# Shaping a nanobody against a DUF2267 protein

The target is a DUF2267 domain-containing protein from Actinomycetes. Its binding site spans several helices and their connecting loops, mixing acidic side chains with small nonpolar patches.

Target sequence: MDYPTFLAAVRERGHYDRAEAERVTTAVVGTLGDRLAPGTAGNLADQLPAELSETLNDARALPRDWGVREFVHHVAETTGDDERTAEAHTRTVLSVLAQQIGGGELDKTLSQLPSGYADLFGVAELR

Starting nanobody: EVQLVESGGGLVQPGGSLRLSCAASGRTYGIFSMAWYRQAPGKGRELVAGITRRGITRYADSVKGRFTISRDNAKNTLYLQMNSLRPEDTAVYYCVAKALVRSSSSYGALIIRTYWGQGTLVTVSS

In silico complex, binder last:
Amino acid sequence: MDYPTFLAAVRERGHYDRAEAERVTTAVVGTLGDRLAPGTAGNLADQLPAELSETLNDARALPRDWGVREFVHHVAETTGDDERTAEAHTRTVLSVLAQQIGGGELDKTLSQLPSGYADLFGVAELR
Amino acid sequence: EVQLVESGGGLVQPGGSLRLSCAASGRTYGIFSMAWYRQAPGKGRELVAGITRRGITRYADSVKGRFTISRDNAKNTLYLQMNSLRPEDTAVYYCVAKALVRSSSSYGALIIRTYWGQGTLVTVSS
Repeated sequence: MDYPTFLAAVRERGHYDRAEAERVTTAVVGTLGDRLAPGTAGNLADQLPAELSETLNDARALPRDWGVREFVHHVAETTGDDERTAEAHTRTVLSVLAQQIGGGELDKTLSQLPSGYADLFGVAELR
Repeated sequence: EVQLVESGGGLVQPGGSLRLSCAASGRTYGIFSMAWYRQAPGKGRELVAGITRRGITRYADSVKGRFTISRDNAKNTLYLQMNSLRPEDTAVYYCVAKALVRSSSSYGALIIRTYWGQGTLVTVSS
């Protein structure tokens, strides 16, 4: 899948215009890259368009032990939205990402995260 | 495309003060967070202080109460006020920023990229 196709899925699911979908996608993927261990982020990035891979693999991993609330807070910091809006953005982008990647890779990623992240990815939709 | 330029480093006696500045320039769609890292001789880089766009700060335990980070979002400038300096504060201090930029790809995708300055040396010695 290429970047325009991924972005189109985000636009459709979130009812965004193109500019908002770009900002929201990049913010959520960047926050995910900051949360994941580099090896896990690299495995996910291999299944994503190069543009999202770059953001996911950003070299400046910060200390991270984020639960869902802290994750959403960091999305909000990047987008400038309130946390309720940032949560909606997070769910939209992670649901599209979950449908893009293989179920085995999704399961591996979730196994390394606290409970609660499965809900953000929409696991009930997938299982 | 984003450049970070540090200034304000130098030689200072124990107990003294310094103020570091970092000017950010270049094309960006926003600088979300900025931080100071330092690298002492023979050691790895460590976080000193960070600040978000909304002004939420964090500090390494070793500098808490002595150092103050601040930013001027209008000027895209980051500051570190360092008081009560100790010999163990001797290091090269780096400015770091996360910014939203356009990639050079054929799609011109919006991406997040981390930028580092060249560093400024702080020496605390008698």

Residues are numbered sequentially along each chain, without an antibody numbering scheme, and every swap is in the binder. All structures and binding effects are computed rather than measured, so they may be mistaken.

## CDR3 near target Y3 and E51

After A109→V, the binder is predicted to bind more loosely than the starting design. Its CDR3 alanine rests against target Y3 and E51. A branched valine may fit poorly there, but the mutant has no reliable modelled structure to confirm this.

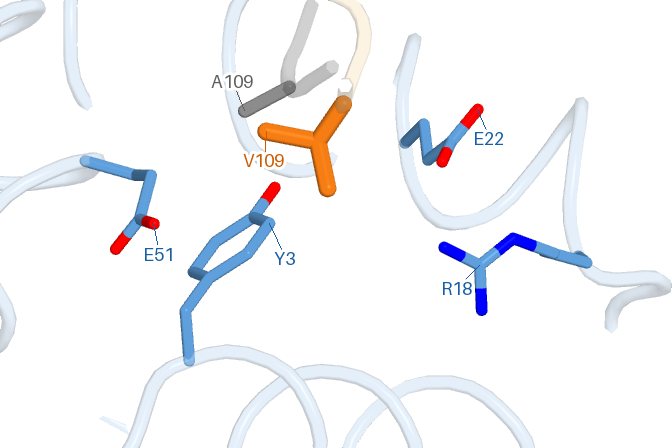
A109→V beside target Y3, E22 and E51, with the old side chain gray, the new one orange and target residues blue. Throughout, dashed lines are the polar contacts of just the one model drawn; a bond that most other predictions lack is treated as absent in the text.

Predicted binding with T52→N, R53→E and A109→R worsens sharply. In CDR2, T52 originally lies against target E77, and R53 grazes target T79. This mutant cannot be placed with confidence either, so the loss remains unexplained and the starting design stays the running best.

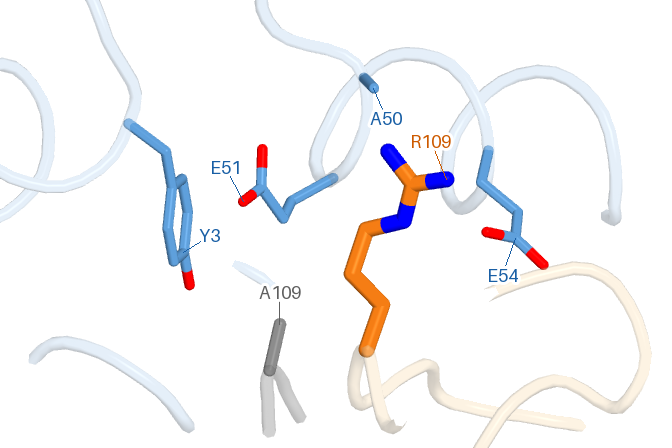
A109→R with target Y3, A50, E51 and E54.

## CDR1, CDR2 and CDR3 across the site

Together, S33→L, I56→S and R58→F are expected to improve binding greatly. None of the original residues keeps a steady hold on the target. Now L33 in CDR1 brushes target L62, and S56 in CDR2 hydrogen-bonds to target H73, while F58 makes no lasting contact. Binder R54 also gains a salt bridge to target E77. The added polar contacts may explain the gain, though no single swap can be credited. All three carry forward.

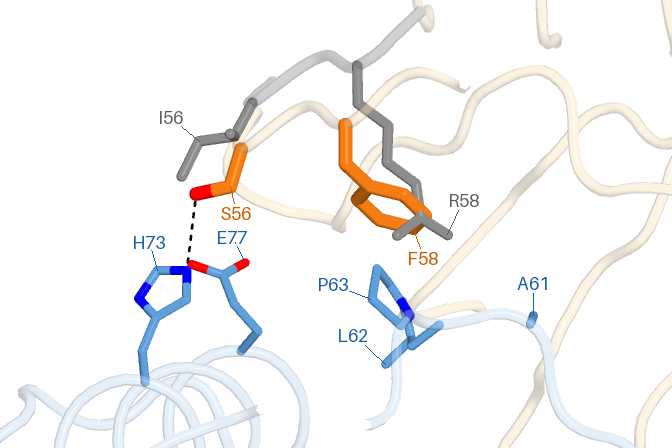
R58→F and I56→S with target L62, P63, H73 and E77.

Modelling F32→D with L110→T suggests much poorer binding than the running best. In CDR1, D32 adds a hydrogen bond to target T78, which the phenylalanine only leans on. In CDR3, T110 bonds through its backbone but lacks the leucine's packing against target E22 and R23, and binder R102 loses its salt bridge to that glutamate. Hydrogen bonds seem a poor exchange for nonpolar surface at one or both positions.

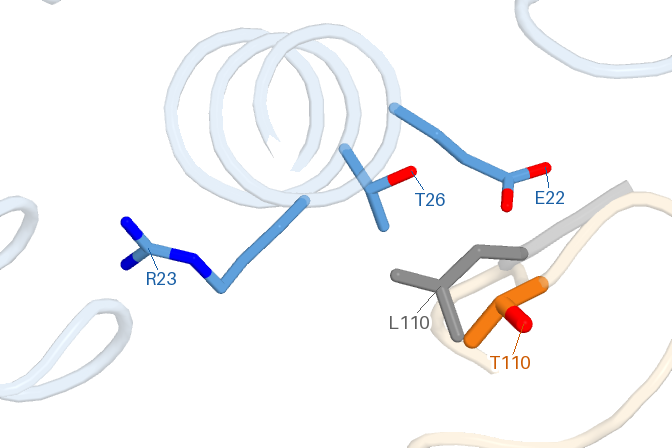
L110→T with target E22, R23 and T26.

After L33→M, S105→Y and T114→I, the binder is expected to hold less tightly. M33 sits more fully against target L62, and position 105 in CDR3 trades a glancing contact with target E51 for one with E54. Further along CDR3, I114 loses the threonine's hydrogen bonds to target D58, and binder K98 loses its salt bridge to the same aspartate. Leaving that charge without these partners is a plausible cost, and the swaps are dropped.

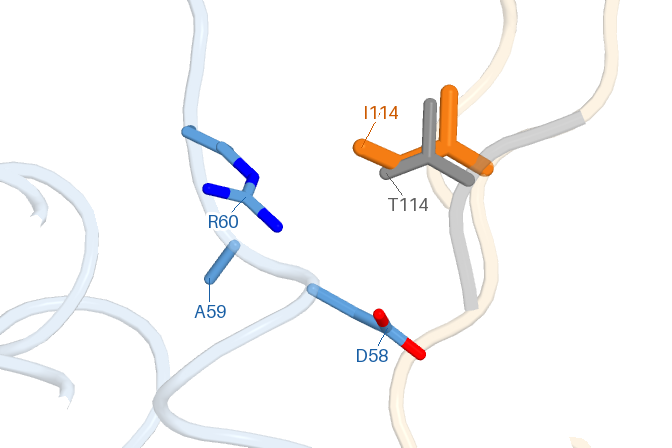
T114→I with target D58, A59 and R60.

Computed binding with L33→W and Y107→G improves. Where leucine only skims target L62, tryptophan spreads across target A61, L62 and P63 and hydrogen-bonds to the A61 backbone. Its broad ring and NH group appear well suited to this loop. In CDR3, G107 gives up the tyrosine's contacts with target Y3, P4 and E51, with an unknown effect of its own. Both swaps join the running best.

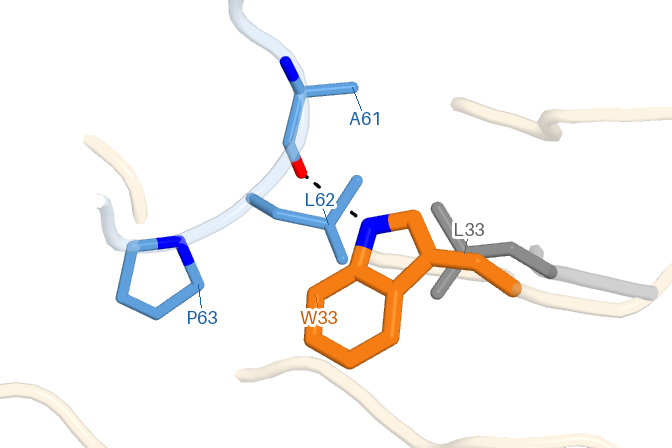
L33→W with target A61, L62 and P63.

## CDR3 along the target helices

The pair I112→M and R113→H is predicted to impair binding severely. M112 still meets target T26 but shifts its other packing from target T55 to T78. H113 loses the arginine's salt bridge to target E54, perhaps because histidine is shorter and mostly uncharged. Binder W33 also loses part of its hold on the target loop. Neither swap can be blamed alone, and neither is kept.

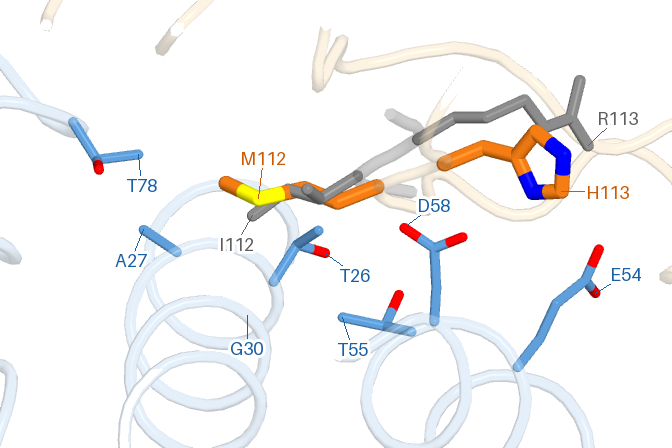
I112→M and R113→H with target T26, E54, T55, D58 and T78.

Modelling L110→G alone points to far poorer binding. The leucine lies against target E22, R23 and T26 while its backbone hydrogen-bonds to E22 and T26. Glycine removes the side chain and may leave that backbone too flexible, although the mutant yields no dependable structure to check.

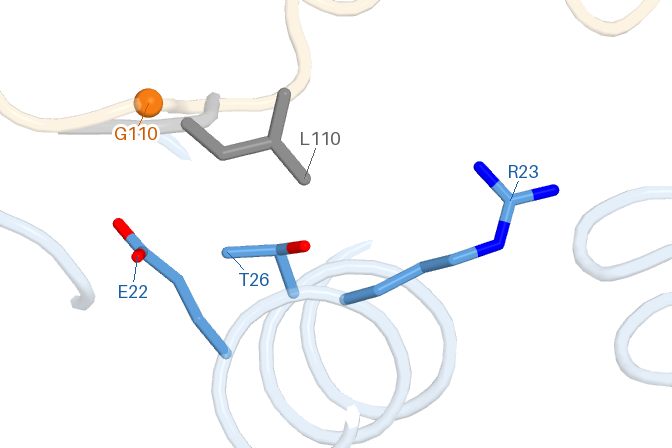
L110→G with target E22, R23 and T26.

## The target loops around L62 and G80

After W33→V, the binder is predicted to bind more loosely. Valine makes no steady target contact, apparently being too short to reach the loop that tryptophan covers. This single swap supports a contribution from the tryptophan itself, which stays.

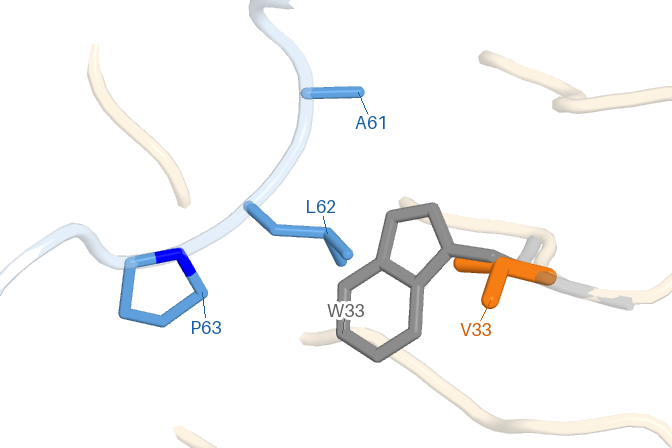
W33→V with target A61, L62 and P63.

Modelled binding with R54→G and R113→K worsens greatly. Binder R54 forms a salt bridge with target E77 and hydrogen-bonds to the target backbone at A76, G80 and D81, where a helix gives way to a loop. Glycine retains only a faint contact with that glutamate. K113 keeps a positive charge yet loses the salt bridge to target E54. Either loss could matter, and both arginines stay.

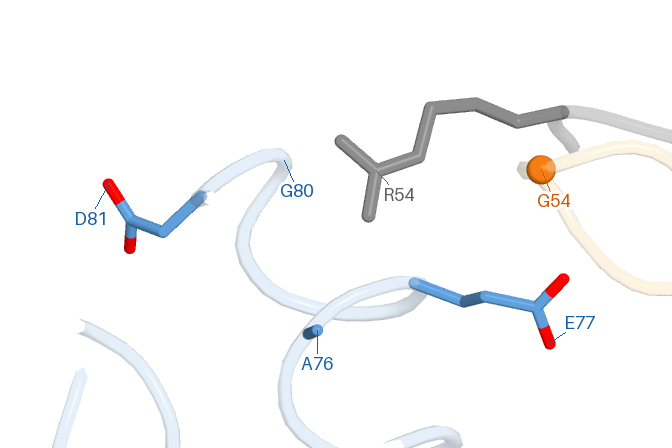
R54→G with target A76, E77, G80 and D81.

## The helix bearing target H74 and T78

L100→V is expected to make little difference to binding. This CDR3 leucine rests on target T78, which the shorter valine scarcely reaches. New hydrogen bonds from binder K98 and T114 to the backbone of target A59 may offset that loss. The running best keeps leucine.

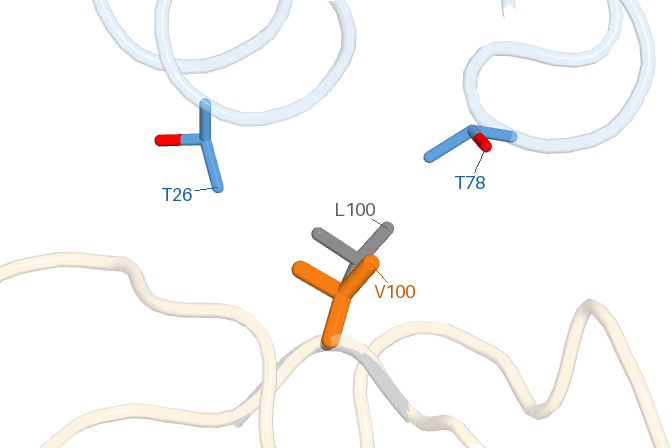
L100→V with target T26 and T78.

Modelling T52→R suggests better binding to the target. The CDR2 threonine both touches and hydrogen-bonds to target E77. Arginine keeps the packing but bonds to target H74 instead, and binder F32 now settles against that histidine too. Longer reach and a positive charge near an acidic surface may both help. The swap carries forward.

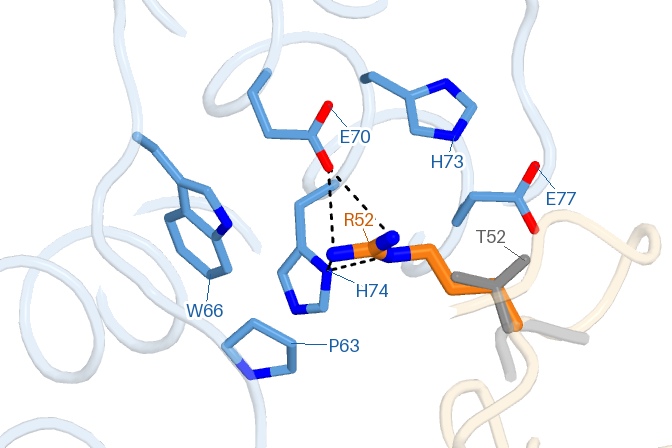
T52→R with target W66, E70, H73, H74 and E77.

## Side chains facing target E54 and T78

After A109→R and R113→N, the binder is predicted to bind far more loosely. Whereas A109 touches only target E51, R109 also reaches target Y3 and forms a salt bridge with target E54. N113 loses the original bridge to that glutamate, and the bridges from binder R54 to target E77 and binder K98 to target D58 disappear. An arginine at 109 apparently cannot stand in for one at 113.

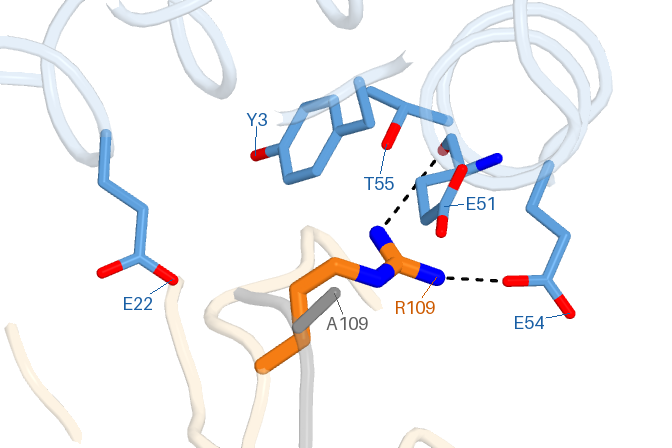
A109→R with target Y3, E51, E54 and T55.

Computed binding with F32→Y worsens sharply. Phenylalanine nestles against target H74 and T78, but tyrosine keeps only the T78 contact. Binder R53 and R54 also lose interactions with target E77. The added hydroxyl may be hard to accommodate, disturbing the neighbouring CDR2.

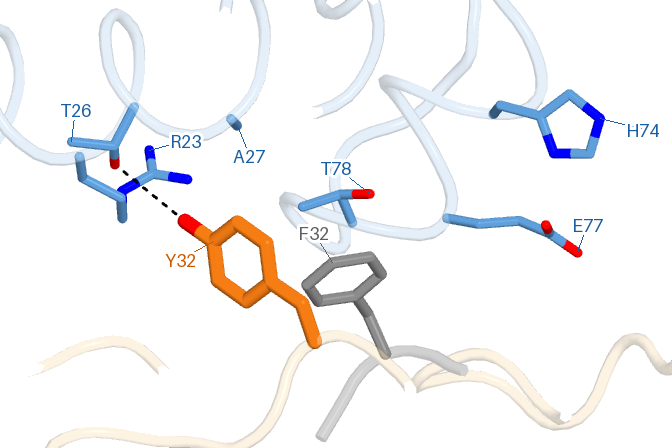
F32→Y with target T26, H74, E77 and T78.

I111→Q is expected to impair binding greatly. Both side chains lie against target E54, and glutamine even adds a hydrogen bond to it, so the contacts do not explain the result. Isoleucine may better support the shape of CDR3, and it stays.

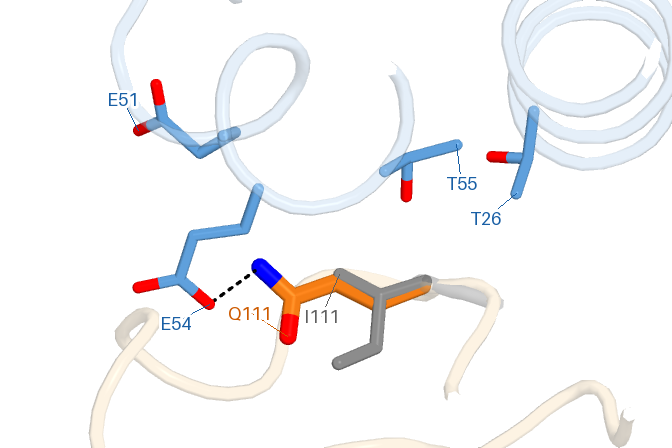
I111→Q with target T26, E51, E54 and T55.

## The whole interface

The best design overall carries S33→W, T52→R, I56→S, R58→F and Y107→G, and is predicted to bind far better than the starting nanobody.

Final sequence: EVQLVESGGGLVQPGGSLRLSCAASGRTYGIFWMAWYRQAPGKGRELVAGIRRRGSTFYADSVKGRFTISRDNAKNTLYLQMNSLRPEDTAVYYCVAKALVRSSSSGGALIIRTYWGQGTLVTVSS

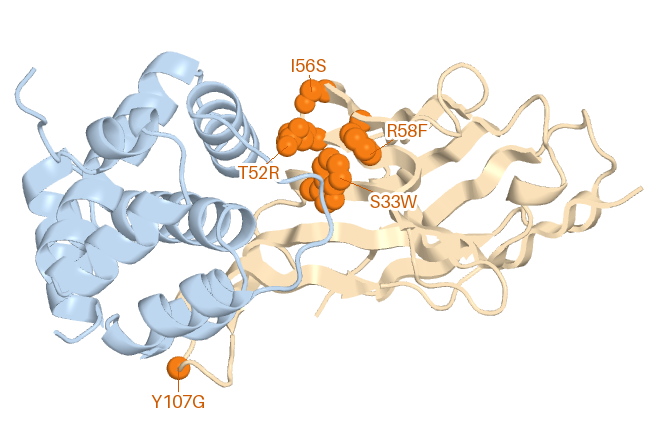
The final complex, with the target pale blue, the binder pale orange and side chains that differ from the start shown as orange spheres.

In CDR1, the predictions favor phenylalanine at 32 against target H74 and T78, and tryptophan at 33 across the target's A61–P63 loop. In CDR2, they favor arginines at 52 and 54 around target E77, with serine at 56 bonding to target H73. In CDR3, they favor nonpolar side chains at 110 to 112 against the helices, while binder K98, R102, R113 and T114 supply charged or hydrogen-bonding partners for the target's acidic residues. Single swaps support the choices at 32, 33, 52, 110 and 111, whereas the others rest on contacts or combined swaps.

The predictions disfavor tyrosine at 32, valine at 33 or 109, glycine at 110 and glutamine at 111, along with combinations that remove R54 or R113. On this surface, an extra hydrogen bond is not reason enough to replace a well-seated nonpolar side chain.